Student: The target is the ribonuclease VapC, from the Terrabacteria group: MTPLHEALRGIQSLALDSAPVIYFVEANPRYDAVVTEVFRQFVEGTIRGLTSVVTLTEVLVVPMRIGDSFLARAYRELLLNSTDFATVPVTSEIAIRAAELCARYGLRTPDALQIATALAHRCDAFLTNDARLKQVDAVRVLVLDDLAEEVSGD

The starting nanobody, numbered sequentially along its chain, is: QVQLQESGGGLVQAGGSLRLSCAASGNTRRIVLMGWYRQAPGKERELVASIGTRGSTDYADSVKGRFTISRDNAKNTVYLQMNSLKPEDTAVYYCAAADVLSVLLKGSGPEAYNYWGQGTQVTVSS

A model of the two together, with the target as the first chain:
């Protein structure tokens, strides 16, 4: 386990896949302390945060299927209307780079699109909870399960 | 799911001092900004002082040099030390807090504060 503050040292820009966004919006008991500190740094301006528009699709499927309009609205507001966290489109250049990542590392297309987005925007790191993505050496991959944030009672 | 409880209000003579406290409970790890607002009868609610989680402070011009905001992170409590009180300081004082999501959506102005206390009366007599 690496202290979050140490893992983020020198990082000025961070791309997120869907899992950290879900854990933040839904306040996941296991990851909430870490992801809340990440988003706090976005609002304080110490780290520029972004994600692919692919995240928008991925986080809305379940709320839409079960009719949870409050949760769907929460995701739309965060991803579309935040001043300090950007959701960026998939361009043709990103799509081509994602194809190269799929070919090289055997990634699923959504994962490759997320990492290609981080590369296209020159992010210092990519935050995920899929440890298999650590195989990608084109970008620094941070895995939530490897990270710790100071909590009461430790 | 954050609850705010004010204490310390009351009646005081002009020139005197009071200390307001605001204890936060519930899921407070998401709070990024806390502050004090006040509302006198017939007037709009106005910022008195705010403090961020890293200790940055902001004050209304009318209270600078007389009021000090501070926080005790271990107790999740914010204090407003009010010195050199004037009759013009008479108001209901509200504790307020803003969480990270609200600041992401609305900025750090008054519209971002999504948790409010019930208020405590401060009355400054001449």
């Amino acid at each position: 386990m690496t202290p979050l503050h140490e893992a983020l040292r020198g990082i000025q820009s961070l791309a997120l896949d869907s899992a950290p966004v879900i854990y933040f919006v839904e306040a996941n008991p296991r990851y909430d302390a870490v992801v809340t500190e990440v988003f706090r740094q976005f609002v304080e301006g110490t780290i520029r945060g972004l994600t692919s528009v692919v995240t928008l699709t991925e986080v809305l499927v379940v709320p839409m299927r079960i009719g949870d309009s409050f949760l769907a609205r929460a995701y739309r507001e965060l991803l579309l209307n935040s001043t300090d966290f950007a959701t960026v489109p998939v361009t043709s250049e990103i799509a081509i780079r994602a194809a190269e990542l799929c070919a090289r590392y055997g990634l699923r297309t959504p994962d490759a699109l997320q990492i290609a987005t981080a590369l296209a925007h020159r992010c210092d790191a990519f935050l995920t909870n899929d440890a298999r993505l650590k195989q990608v050496d084109a970008v620094r991959v941070l895995v939530l399960d490897d990270l710790a944030e100071e909590v009461s009672g430790d | 799911q954050v609850q705010l409880q004010e204490s310390g209000g009351g009646l005081v003579q002009a020139g005197g001092s009071l200390r307001l406290s605001c204890a936060a409970s519930g899921n407070t790890r998401r709070i990024v900004l806390m502050g004090w607002y006040r509302q006198a009868p017939g007037k709009e609610r106005e910022l008195v002082a705010s403090i961020g989680t890293r200790g940055s402070t902001d004050y209304a011009d009318s209270v600078k040099g007389r009021f000090t905001i501070s926080r005790d992170n271990a107790k999740n409590t914010v204090y407003l030390q009010m010195n050199s009180l004037k009759p013009e300081d008479t108001a209901v004082y509200y504790c307020a807090a803003a969480d990270v999501l609200s600041v992401l959506l609305k900025g750090s102005g008054p519209e971002a504060y999504n948790y409010w206390g019930q208020g405590t009366q401060v009355t400054v007599s001449s």

Where do they meet?

Tutor: Mostly on target helices. The binder's CDR3 covers a hydrophobic patch formed by target F24, F39, V43 and L78, while CDR1 and CDR2 meet charged target residues D32, R40 and E44. All structures and outcomes here are computed, and none is measured.

Student: What does S108R do in CDR3?

Tutor: Predicted affinity is about unchanged. Serine has no lasting contact; arginine reaches the backbone of target V43, but that hydrogen bond brings no evident benefit. The starting design remains the parent, the best so far.

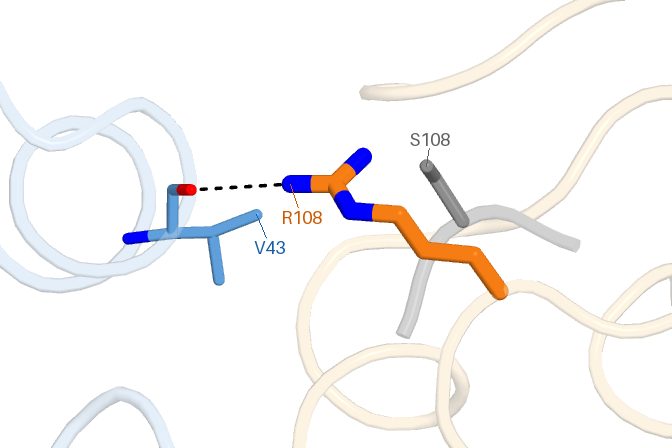
S108R beside target V43, with the old side chain gray, the new one orange and the target blue. Here and below, any dashes link polar atoms that lie close in one sampled model; some don't hold up in repeat predictions, and the text doesn't count them.

Student: And R29S, in CDR1?

Tutor: Predicted affinity holds steady. The salt bridge to target D32 and packing against A33 disappear, while the backbone hydrogen bond to target R40 survives. This side chain seems dispensable.

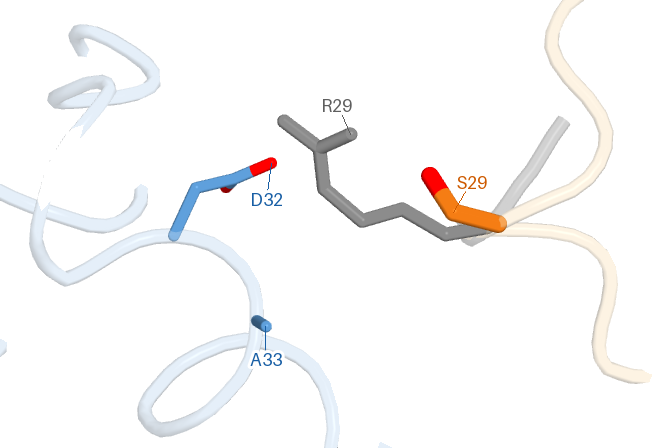
R29S with target D32 and A33.

Student: What about V100Y in CDR3?

Tutor: Predicted affinity decreases sharply. Valine nestles against target F24, F39 and R40, whereas the tyrosine variant has no reliable binding pose. The ring is probably too large for that space.

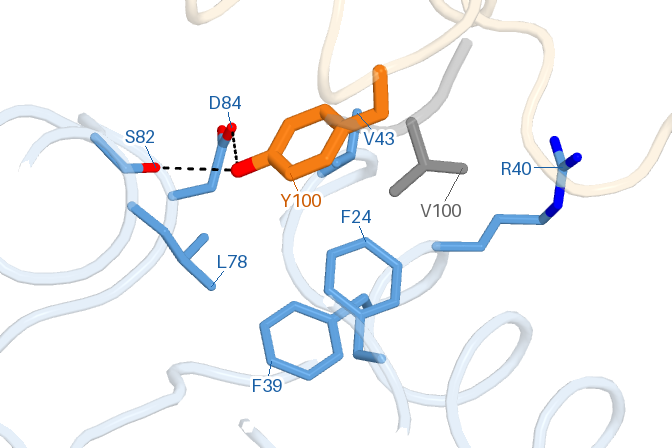
V100Y among target residues including F24, F39 and R40.

Student: How does L105I fare?

Tutor: Predicted affinity increases, making this variant the parent. Leucine rests on target E77; isoleucine, branching closer to the backbone, also reaches L78. Binder L104 shifts its backbone hydrogen bonding from target T83 to S82, so CDR3 may sit more snugly.

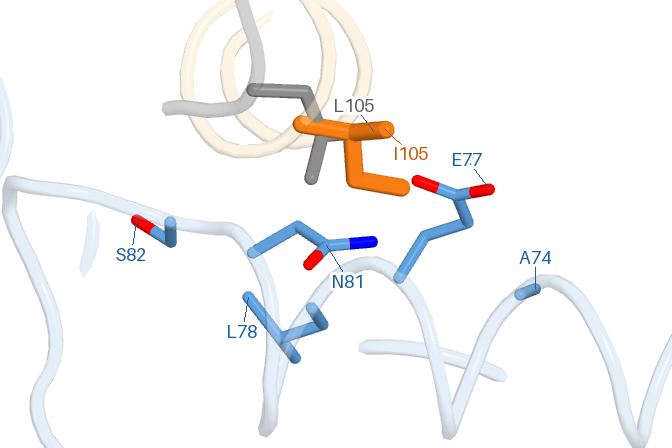
L105I near target E77, L78 and S82.

Student: And S56R, in CDR2?

Tutor: There is no real change in predicted affinity. Serine makes no sustained contact, and arginine only grazes target E44 despite their opposite charges.

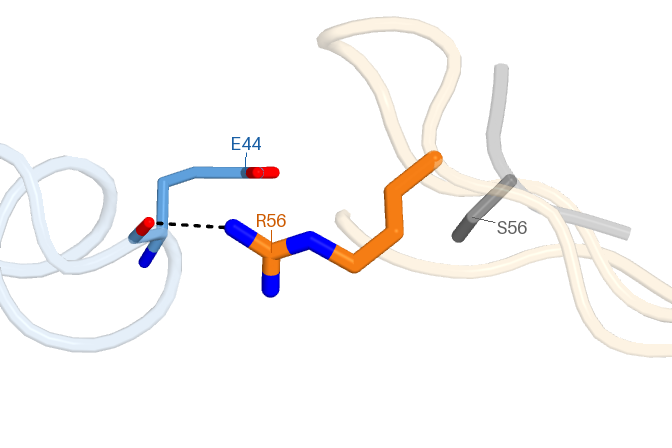
S56R with target E44.

Student: What happens with N27G+I31T+I105L?

Tutor: Predicted affinity decreases greatly. Glycine drops a faint contact with target D32, threonine keeps the backbone bond to R40, and leucine still touches E77 and L78. Binder L101 loses target L78, but these modest differences hardly explain the drop.

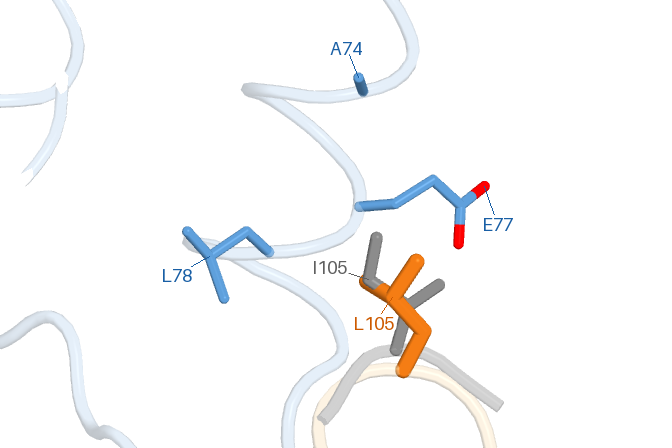
I105L with target A74, E77 and L78.

Student: And R30Y+T53R+L101Y?

Tutor: The decrease in predicted affinity is large. Y30 replaces a salt bridge to target D32 with a hydrogen bond and loses F24. R53 brings positive charge up against target R40, and Y101 trades target L78 for a hydrogen bond to A74's backbone. Any of these could contribute.

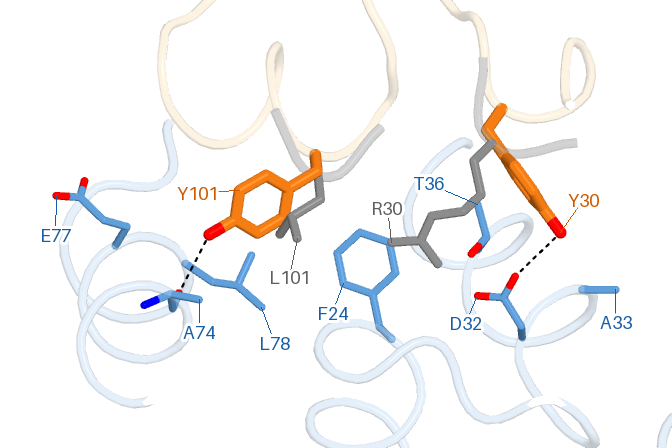
R30Y and L101Y with target residues including F24, D32, T36 and A74.

Student: How about I31Y+T53D+L101V?

Tutor: Predicted affinity decreases steeply. D53 forms a salt bridge with target R40 but also sits near the negative E44. Y31 loses the backbone bond to R40, and the shorter V101 misses target L78. Between opposite charges, position 53 may suit a neutral residue, though its effect isn't isolated.

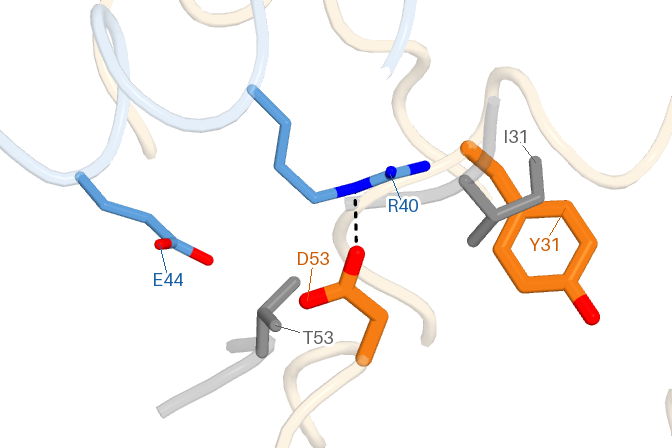
T53D and I31Y with target R40 and E44.

Student: What does L104W do?

Tutor: It decreases predicted affinity substantially. Leucine spans target F24, F39, V43, L78 and D84. Tryptophan reaches F42 and F85 but gives up F24 and D84, and binder L101 loses target L78. The bulk plausibly disturbs the loop's fit.

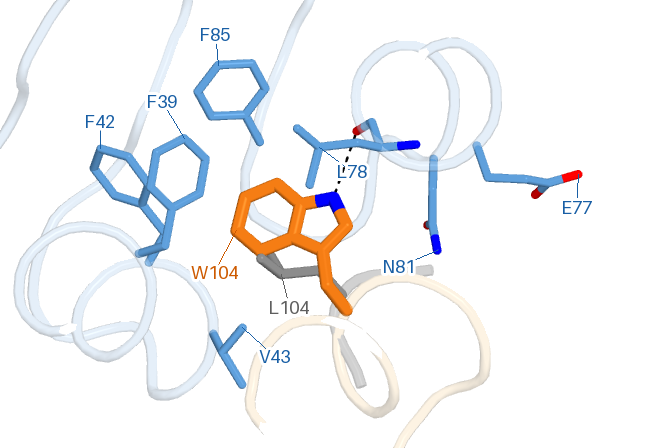
L104W among target residues including F39, F42, L78 and F85.

Student: And R54K, in CDR2?

Tutor: Predicted affinity stays level. Both long, positive side chains lie against target E44, so they appear interchangeable here.

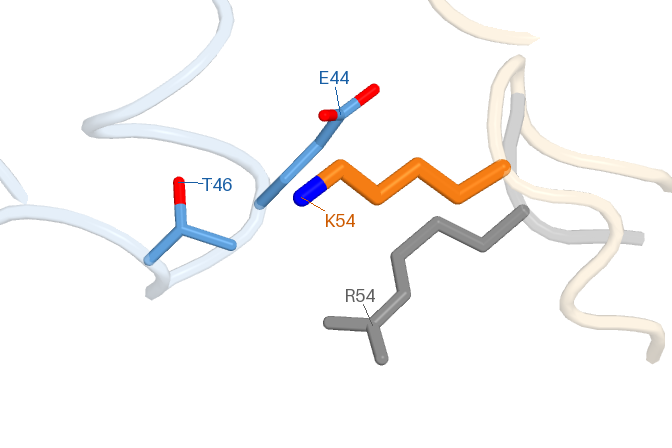
R54K with target E44 and T46.

Student: What comes of V32E+R54H+V100Y?

Tutor: A large decrease in predicted affinity. Binder V32 skims target R40 and V43, and R54 rests on E44, but the variant cannot be placed with confidence. V100Y has that effect alone, so we learn little about the other edits.

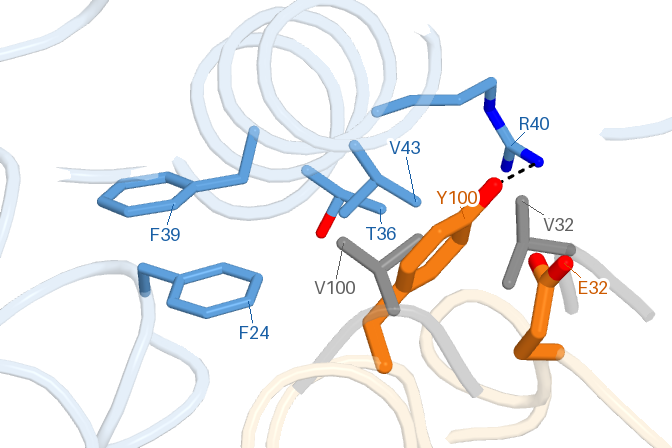
V100Y and V32E with target F24, T36, F39, R40 and V43.

Student: How does L104F behave?

Tutor: Predicted affinity decreases heavily. Like tryptophan, phenylalanine gains target F42 and F85 while losing F24, and binder L101 again loses target L78. Both results suggest that leucine's shape matters more than extra hydrophobic surface.

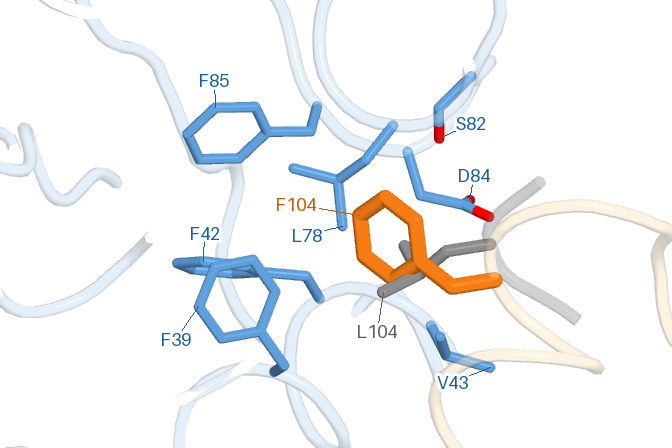
L104F among target residues including F39, F42, V43 and F85.

Student: And R54Y+S56R+S108R?

Tutor: Predicted affinity increases, and this becomes the parent. Where arginine touched only target E44, Y54 spreads over R40, E44 and T46, hydrogen-bonding to E37 and, through backbone, to E44. R56 brushes target E44, while R108 bonds to V43's backbone and forms a salt bridge with D84. Both arginine edits are neutral alone, which points toward tyrosine, but the combination may be what counts.

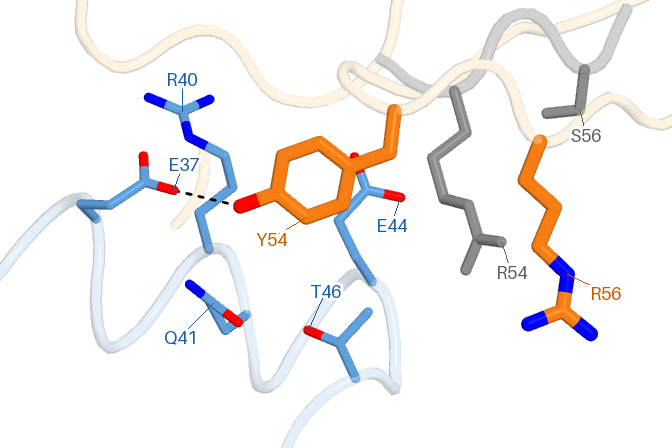
R54Y and S56R with target E37, R40, Q41, E44 and T46.

Student: What about I31V+Y54F+L101I?

Tutor: Here predicted affinity decreases. V31 and I101 keep their predecessors' contacts. F54 retains the ring packing but lacks the hydroxyl that bonds to target E37, and binder R108 loses target V43 and D84. No single edit can be blamed.

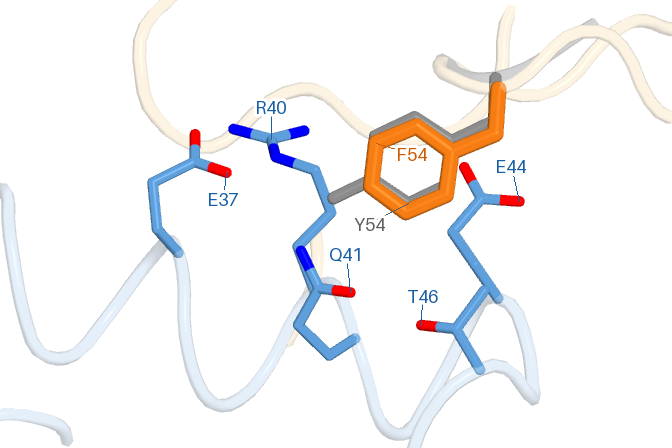
Y54F with target E37, R40, Q41, E44 and T46.

Student: And R29K?

Tutor: Predicted affinity is essentially the same. Like serine, lysine loses target D32 and A33 but keeps the backbone bond to R40. Binder R108's salt bridge to target D84 also goes, so neither bridge looks essential.

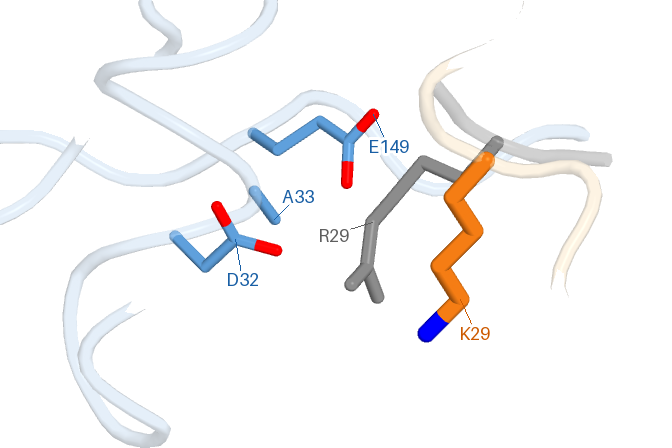
R29K with target D32, A33 and E149.

Student: What does T53V+Y54W+R56K give?

Tutor: No appreciable shift in predicted affinity. V53 and W54 settle against target V43 and E44, giving up hydrogen bonds to R40, E37 and E44, while K56 has no persistent contact. Packing may compensate, which cautions against treating tyrosine's hydroxyl as indispensable.

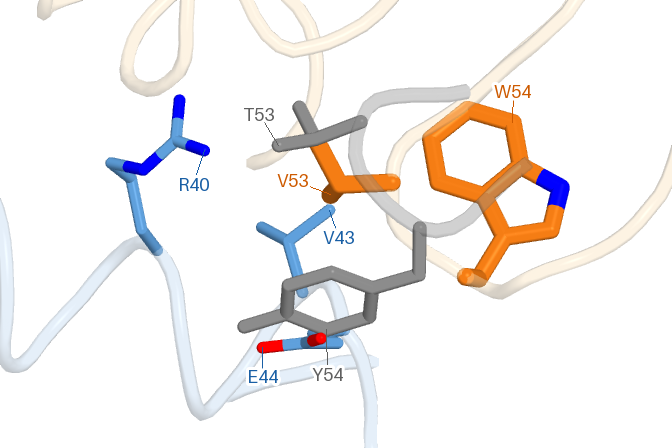
Y54W and T53V with target R40, V43 and E44, the old binder overlaid on the new pose.

Student: How does G52L fare in CDR2?

Tutor: It increases predicted affinity and is carried forward as the parent. Glycine scarcely meets target E44, whereas leucine packs against it as binder V32 loses that contact. Leucine probably fills a gap alongside the glutamate's nonpolar stem.

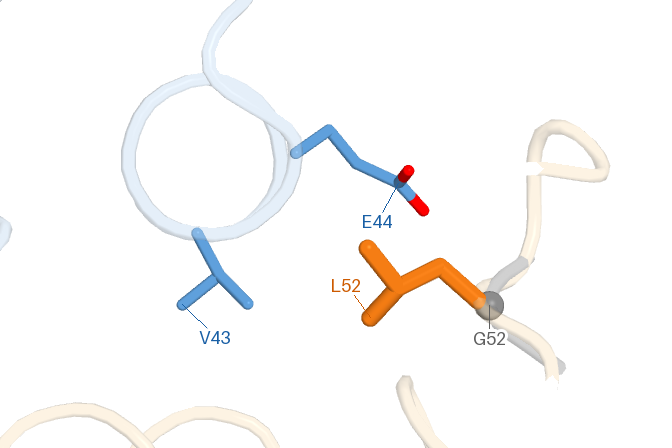
G52L with target V43 and E44.

Student: And L101M?

Tutor: Predicted affinity hardly moves. Flexible methionine keeps target F24 and adds V25 and L78, but hydrogen bonds shift elsewhere, with binder R30 losing its bond to target T36 and R108 its bond to V43. Gains and losses may cancel, and the parent stands.

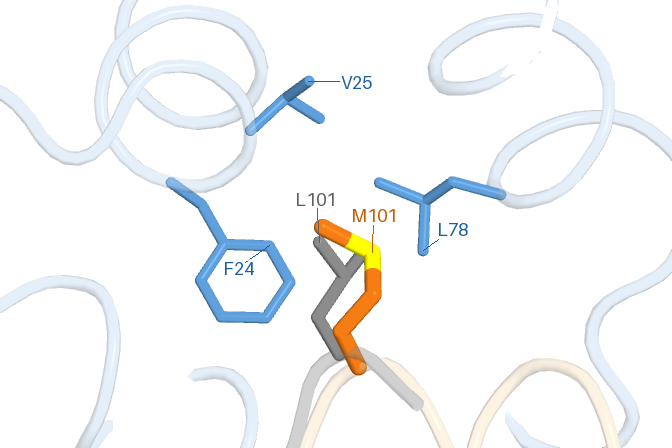
L101M with target F24, V25 and L78.

Student: Which design is best overall?

Tutor: The one carrying G52L+R54Y+S56R+L105I+S108R, with a confidently modelled interface and a large increase in predicted affinity over the start: QVQLQESGGGLVQAGGSLRLSCAASGNTRRIVLMGWYRQAPGKERELVASILTYGRTDYADSVKGRFTISRDNAKNTVYLQMNSLKPEDTAVYYCAAADVLSVLIKGRGPEAYNYWGQGTQVTVSS

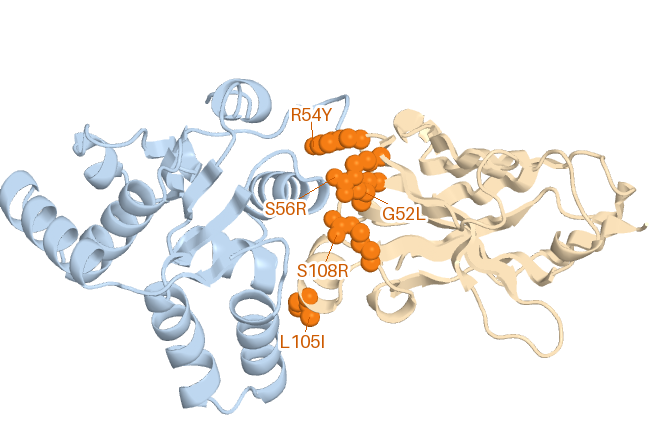
The final complex, with the target pale blue, the binder pale orange and changed side chains as orange spheres.

Student: So what does this target want from a binder?

Tutor: The predictions favor aliphatic CDR3 side chains on the target's hydrophobic patch: compact valine at binder position 100, leucine at 104, isoleucine at 105, and leucine or methionine at 101. In CDR2, they favor leucine at 52 against target E44 and, less certainly, a neutral residue at 53 and an aromatic at 54, with tyrosine accompanied by arginines at 56 and 108. In CDR1, the best design keeps R30 against target F24, D32 and T36, plus backbone bonds to R40, while position 29 tolerates change.

They disfavor the aromatic rings tried at 100 and 104, and possibly either charge at 53. An added contact or salt bridge is no assurance of higher predicted affinity; fit appears to matter more.